The target is a bacterial endonuclease.

Target sequence: MYYIYAIVSEVDQRIYVGFTTDVQKRLKEHNNGKTTSTKGYRPWNILVVEEVTNREEARKREKYLKSGIGKEYLKRHRDT

Starting antibody Fv, with the heavy and light chains each numbered sequentially: VH: QVQLQESGPGLVKPSETLSLTCTVSGFTVSFFWLHWVRQAPGKGLEWLGVINPSGRTYYNTPFTSRLTISVDTSKNQFSLKLSSVTAADTAVYYCARRTDTYFAHWGQGTLVTVSS VL: EIVLTQSPDFQSVTPKEKVTITCRASQSVGTYLHWYQQKPDQSPKLLIKHISTLESGIPSRFSGSGSGTDFTLTINSLEAEDAATYYCQQLKDLRATFGQGTKLEIK

Folding the sequences together gives this model.
């Protein structure tokens, strides 16, 4: 079971998208500074989590959420 | 396995507060957008509201003054309270977990009757 | 508020018949339009997500189409087990709404 997640920085409201098999563990890693791209903008909070059945679907959904349309979907959830 | 189960009193007196709990398994309540939906007997589905991972709530307009949705992370539960109920609030109440913008996971529903 | 209006409210149908149910939105919902089946005394069951994508385990006789404000659920060859009430649902923004429902019965 894979999860797509989006997290929001408390520092500047930027959004990071990834996928994992364990959301709680991955969020702790981000907030403990173990990921180079996110350590400078801590702390991070969950915005959305979505389950997917396999890695291929996780990569496809991740790519969509990082696209222009996907970003607007995520920004709408963040800003409201 | 993802599971949701509603529980609470099946009978509530008019003017009192309807209180329901959704107990979940297979996921962490604080990571998901969690919804309540109801259905009056013989009627359609009516969305009530949602609580998001940050604890922010959004309610259907008619219920804004009467509805409270909350999360208890220690019990892995989320709850609904509807104040000042009338016979019009008699319905089956469902809890649901959102995926994307649709509801793939529902509780079985619980009937709440508002009667003297 | 985005209002979803389904048509018809009720339809009595013969097995093997093609059935079409429509859902009209009061404003554009983009691709955030989904369909559910509900049998008596059961929770709603997701059929179709994002207008036309079948949920896993749903028979291929079900299909969805449409865009913007006008959407259609089609059952190509009705089975007896398809007697149920059908709902469209949108969540373009943070507040979901459901159509009023379409009840299908078998003649």
């Amino acid at each position: 079971m894979y999860y797509i997640y989006a997290i929001v920085s408390e520092v500047d409201q930027r959004i990071y998208v990834g996928f994992t098999t364990d959301v709680q563990k991955r969020l702790k890693e981000h907030n403990n500074g173990k990921t180079t791209s996110t350590k400078g903008y801590r702390p991070w909070n969950i915005l959305v989590v979505e389950e997917v059945t396999n890695r291929e679907e996780a990569r496809k959904r991740e790519k969509y959420l990082k696209s222009g349309i996907g970003k607007e979907y995520l920004k709408r959830h963040r800003d409201t | 396995q993802v599971q949701l189960q509603e529980s609470g009193p099946g009978l509530v007196k008019p003017s009192e507060t309807l209180s329901l709990t959704c107990t979940v398994s297979g996921f962490t309540v604080s990571f998901f957008w969690l919804h309540w939906v109801r259905q009056a007997p013989g009627k359609g589905l009516e969305w009530l509201g949602v609580i998001n991972p940050s604890g922010r709530t959004y309610y259907n307009t008619p219920f804004t003054s009467r509805l409270t949705i909350s999360v208890d992370t220690s019990k892995n539960q989320f709850s609904l309270k509807l104040s000042s109920v009338t016979a019009a609030d008699t319905a089956v109440y469902y809890c649901a977990r959102r995926t994307d913008t649709y509801f793939a996971h529902w509780g079985q529903g619980t009937l709440v009757t508002v009667s003297s | 508020e985005i209002v979803l209006t389904q048509s018809p409210d009720f339809q009595s149908v013969t097995p093997k018949e093609k059935v079409t149910i429509t859902c009209r939105a009061s404003q554009s919902v983009g691709t955030y339009l989904h369909w559910y089946q509900q049998k008596p005394d059961q929770s709603p069951k997701l059929l179709i997500k994002h207008i036309s994508t079948l949920e896993s385990g749903i028979p291929s006789r079900f299909s969805g189409s449409g865009s913007g404000t006008d959407f259609t659920l089609t059952i190509n060859s009705l089975e007896a087990e398809d007697a149920a009430t059908y709902y469209c649902q949108q969540l373009k923004d943070l507040r979901a709404t459901f159509g009023q429902g379409t009840k299908l019965e078998i003649k």

All structures and binding outcomes here are computed predictions, not measurements.

Problem: What is the expected binding outcome of swapping W to H at heavy position 33, in CDR-H1, relative to the starting design?

Solution: Binding is likely much impaired. Heavy W33 hydrogen-bonds to the backbone of target L47 and rests against target H77. Histidine yields no reliable model of the complex, so we can only infer that its smaller ring cannot do both jobs. W33 stays.

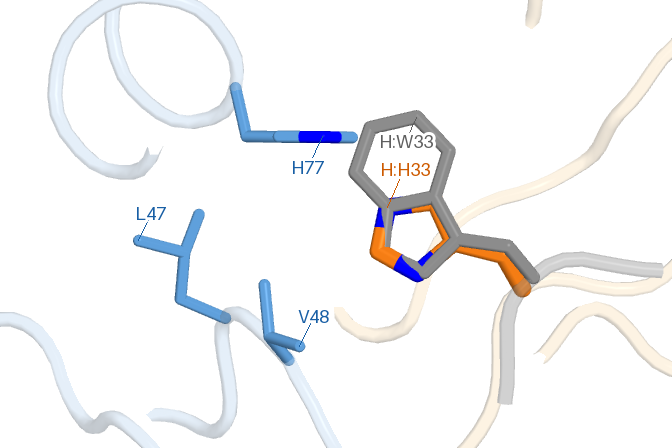
W to H at heavy position 33, with the old side chain gray, the new one orange and target L47, V48 and H77 blue. The close-ups each come from a single predicted structure, whose polar contacts are dashed; some don't hold up in repeat predictions, and the text doesn't count them.

Problem: What consequence does Y to T at light position 32, in CDR-L1, have for binding?

Solution: Predicted binding becomes far weaker. Light Y32 lies against target Y73, a helix residue that the short threonine probably cannot reach, although the variant's placement is uncertain. Y32 stays.

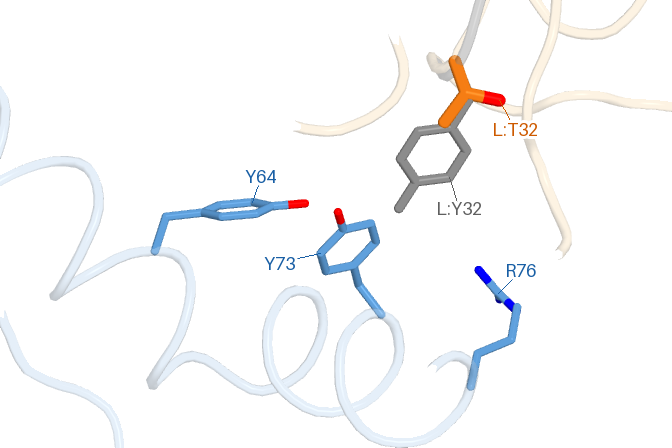
Y to T at light position 32, overlaid on the earlier design's pose, with target Y64, Y73 and R76.

Problem: Would Y to L at heavy position 58, in CDR-H2, be expected to raise or lower binding?

Solution: It is expected to raise it greatly. The tyrosine touches target T80 and hydrogen-bonds to its backbone. Leucine only grazes T80, but heavy W33 now meets that residue, so the smaller side chain may let T80 settle against the tryptophan. This becomes the best design so far.

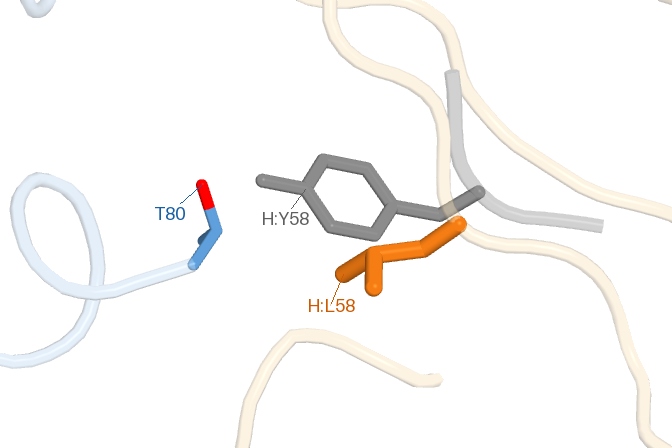
Y to L at heavy position 58, with target T80.

Problem: Does K to Y at light position 92, in CDR-L3, reduce affinity compared with the best design so far?

Solution: No, predicted affinity increases. The lysine at this stage only brushes target R76, whereas tyrosine lies against it and hydrogen-bonds to it through the light-chain backbone. Trading a like charge for an aromatic face plausibly suits the arginine. Y92 is carried forward.

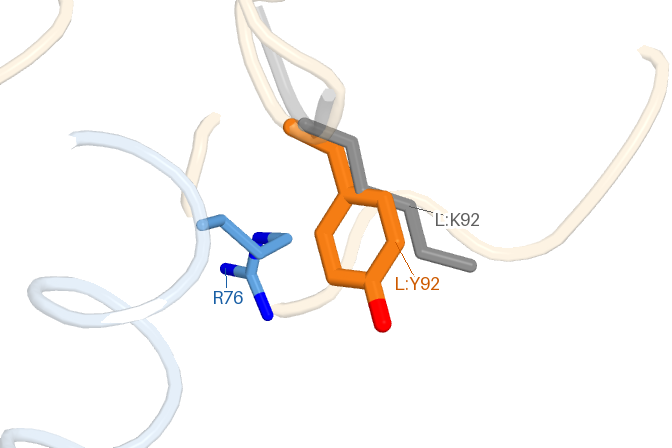
K to Y at light position 92, with target R76.

Problem: Where does W to M at heavy position 33 belong: stronger binder, weaker binder or no change?

Solution: It is predicted to be a much weaker binder. Heavy W33 now touches target V48, H77 and T80 while bonding to the L47 backbone. The methionine design cannot be placed with confidence. Its side chain has neither a ring nor a hydrogen-bond donor, suggesting that hydrophobicity alone is insufficient. The swap is dropped.

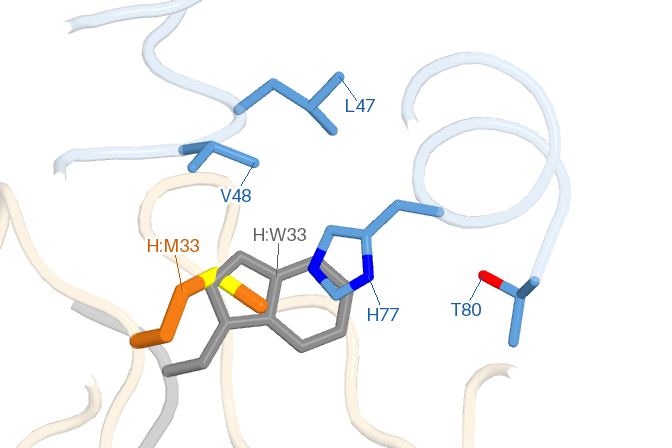
W to M at heavy position 33, with target L47, V48, H77 and T80.

Problem: In which direction does R to S at heavy position 56, in CDR-H2, push binding?

Solution: Downward, in the prediction. Heavy R56 hydrogen-bonds to the backbone of target T80. Serine, presumably too short to span the gap, makes no consistent target contact. R56 stays.

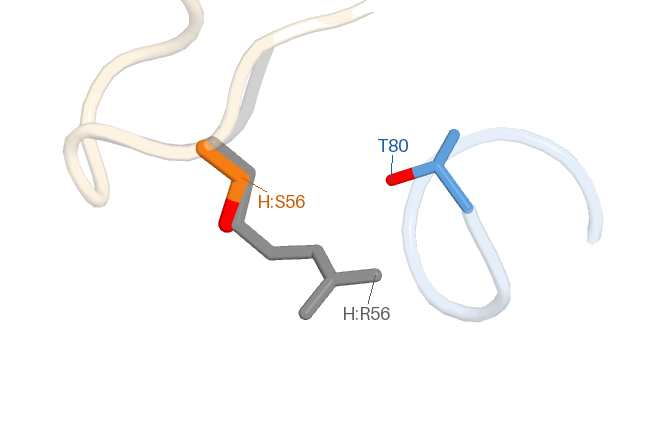
R to S at heavy position 56, with target T80.

Problem: What binding outcome is expected from R to Y at heavy position 56, relative to the best design so far?

Solution: Binding is likely much impaired. Tyrosine leans on target T80 but loses the backbone hydrogen bond, and heavy F32 gains a contact with target Y3. As with serine, losing the bond may matter, though the contacts do not explain the larger drop. R56 again stays.

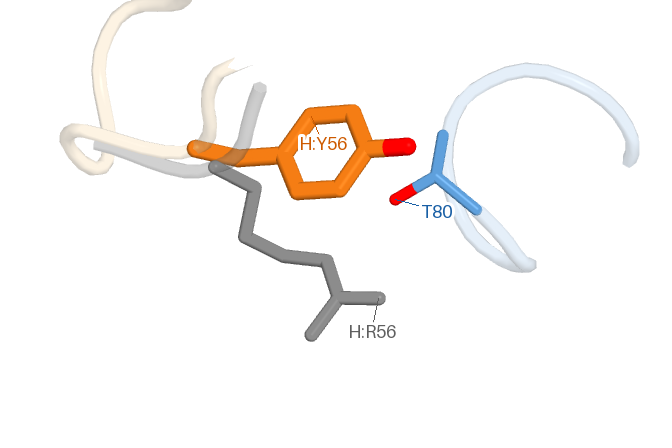
R to Y at heavy position 56, with target T80.

Problem: What does Y to E at light position 92 do to binding?

Solution: Modelled binding becomes weaker. Glutamate could in principle pair with target R76, yet it hardly meets it, and the tyrosine's packing and backbone hydrogen bond are lost. With lysine also faring worse, this spot seems to prefer a broad ring to either charge. Y92 is kept.

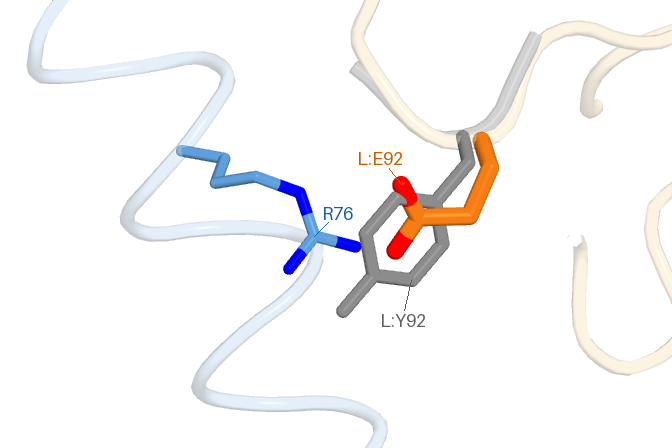
Y to E at light position 92, with target R76.

Problem: Would W to I at heavy position 33 be expected to raise or lower binding?

Solution: Lower it sharply, most likely. No dependable bound arrangement emerges. The compact, branched isoleucine has no side-chain donor for the backbone of target L47, and probably cannot cover V48, H77 and T80 as the flat tryptophan does. The swap is discarded.

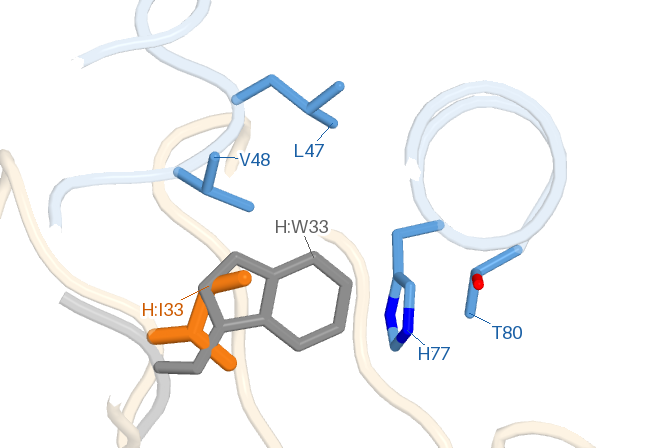
W to I at heavy position 33, with target L47, V48, H77 and T80.

Problem: Does P to I at heavy position 53, in CDR-H2, reduce affinity for the target?

Solution: Yes, computed affinity falls steeply. Heavy P53 sits against I46 on a target strand. Isoleucine is also nonpolar, but the model cannot settle on a complex for it. Proline's rigid ring may shape the loop, or the space may be too tight for isoleucine. P53 remains.

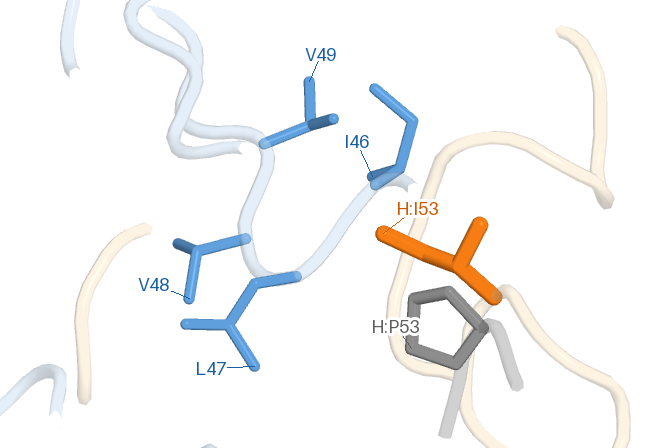
P to I at heavy position 53, with target I46, L47, V48 and V49.

Problem: Does F to Q at heavy position 31, in CDR-H1, count as a stronger binder, a weaker binder or no change?

Solution: A far weaker binder, by prediction. Heavy F31 bridges target V23 and Q24 on a helix and I46 on a strand. Glutamine keeps only Q24. Losing the two nonpolar partners appears to outweigh new contacts of heavy F32 with target Y3 and heavy H105 with target E51. F31 is retained.

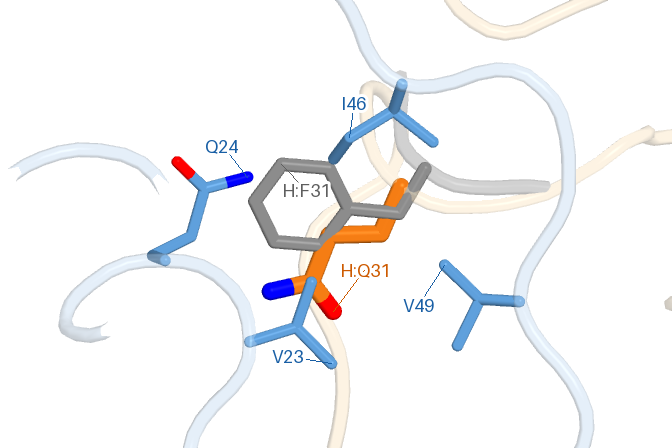
F to Q at heavy position 31, with target V23, Q24, I46 and V49.

Problem: Which way does T to N at heavy position 99, in CDR-H3, push binding?

Solution: Predicted binding moves upward. Threonine touches only target E50. Asparagine keeps that contact, reaches target E51 and hydrogen-bonds to its backbone. The longer amide side chain seems well matched to this strand's polar main chain. N99 joins the best design so far.

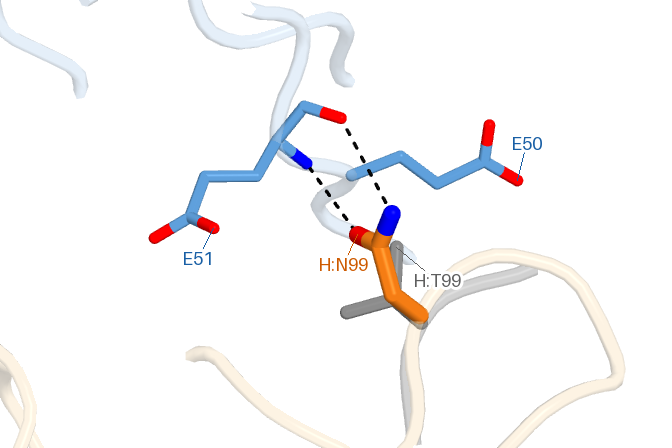
T to N at heavy position 99, with target E50 and E51.

Problem: How is W to N at heavy position 33 expected to fare against the best design so far?

Solution: Binding is predicted to be severely impaired. Asparagine only skims target L47, losing the backbone bond and the contacts with target V48, H77 and T80, although heavy F32 picks up target Y3. A donor apparently achieves little without tryptophan's reach and surface. W33 stays.

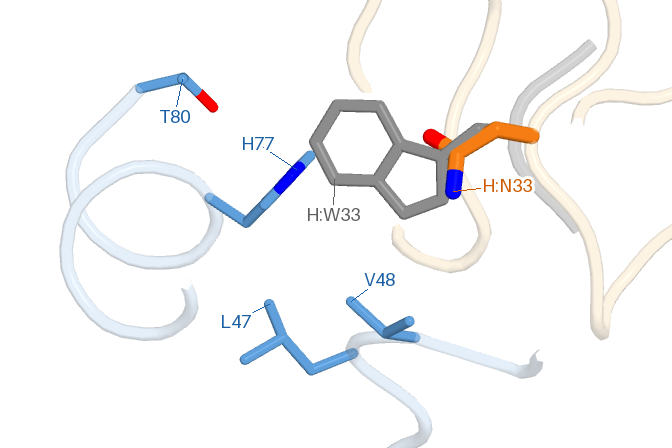
W to N at heavy position 33, with target L47, V48, H77 and T80.

Problem: What consequence does W to F at heavy position 33 have for binding?

Solution: Computed binding becomes weaker, though less so than with the other swaps here. Phenylalanine still meets target V48 and H77 but loses T80 and the L47 bond. Elsewhere, heavy F32 reaches target Y3, and heavy R98 gains a hydrogen bond to target Y73. A nonpolar aromatic ring seems to do part of the job, but W33 is kept.

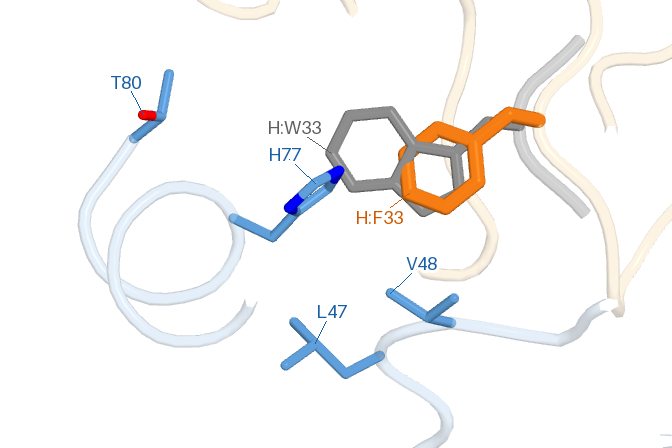
W to F at heavy position 33, with target L47, V48, H77 and T80.

Problem: Would L to N at light position 94, in CDR-L3, be expected to raise or lower binding?

Solution: Neither; predicted binding is about the same. Leucine rests on target H77 and T80, while asparagine hydrogen-bonds to both and still lies against H77. Heavy R98 and the light Y92 backbone gain bonds to target Y73 and H77 respectively, and light D93 gains contact with target R76. However, heavy W33 loses target H77, and heavy D100 loses its backbone bond to target Y73. Gains and losses may cancel, and L94 stays.

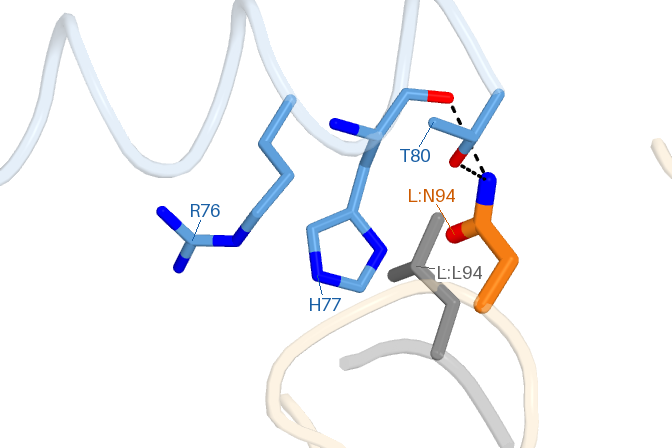
L to N at light position 94, with target R76, H77 and T80.

The best design overall combines Y to L at heavy position 58, K to Y at light position 92 and T to N at heavy position 99. It is predicted to bind far better than the start, with a confidently modelled interface.

Final sequence: VH: QVQLQESGPGLVKPSETLSLTCTVSGFTVSFFWLHWVRQAPGKGLEWLGVINPSGRTLYNTPFTSRLTISVDTSKNQFSLKLSSVTAADTAVYYCARRNDTYFAHWGQGTLVTVSS VL: EIVLTQSPDFQSVTPKEKVTITCRASQSVGTYLHWYQQKPDQSPKLLIKHISTLESGIPSRFSGSGSGTDFTLTINSLEAEDAATYYCQQLYDLRATFGQGTKLEIK

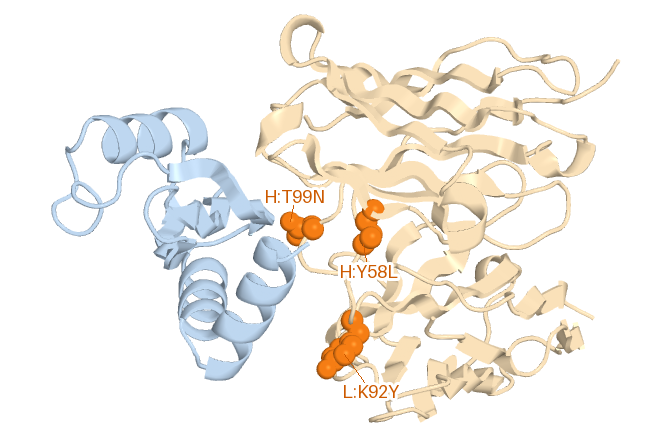
The final complex, with the target pale blue, the binder pale orange and the side chains that differ from the start as orange spheres.

The predictions favor a binder that follows the target strand from I46 to E51 while holding the region from Y73 to T80. Heavy position 33 links the two and needs tryptophan, with its broad ring and hydrogen-bond donor. Around target I46, the preference is for phenylalanine at heavy 31 and proline at heavy 53. At target E50 and E51, it is for asparagine at heavy 99, and against target Y73, for tyrosine at light 32. Heavy R97 and D100 form salt bridges with target E51 and R61 respectively, though no swap tests them.

Near target T80, the predictions favor leucine over tyrosine at heavy 58 and accept leucine or asparagine at light 94. They also favor arginine at heavy 56 and tyrosine at light 92, although neither shows a steady contact in the final model. The things to avoid are smaller side chains at heavy 33 or light 32, a polar replacement at heavy 31, a charge at light 92, and the assumption that extra hydrogen bonds always improve predicted binding.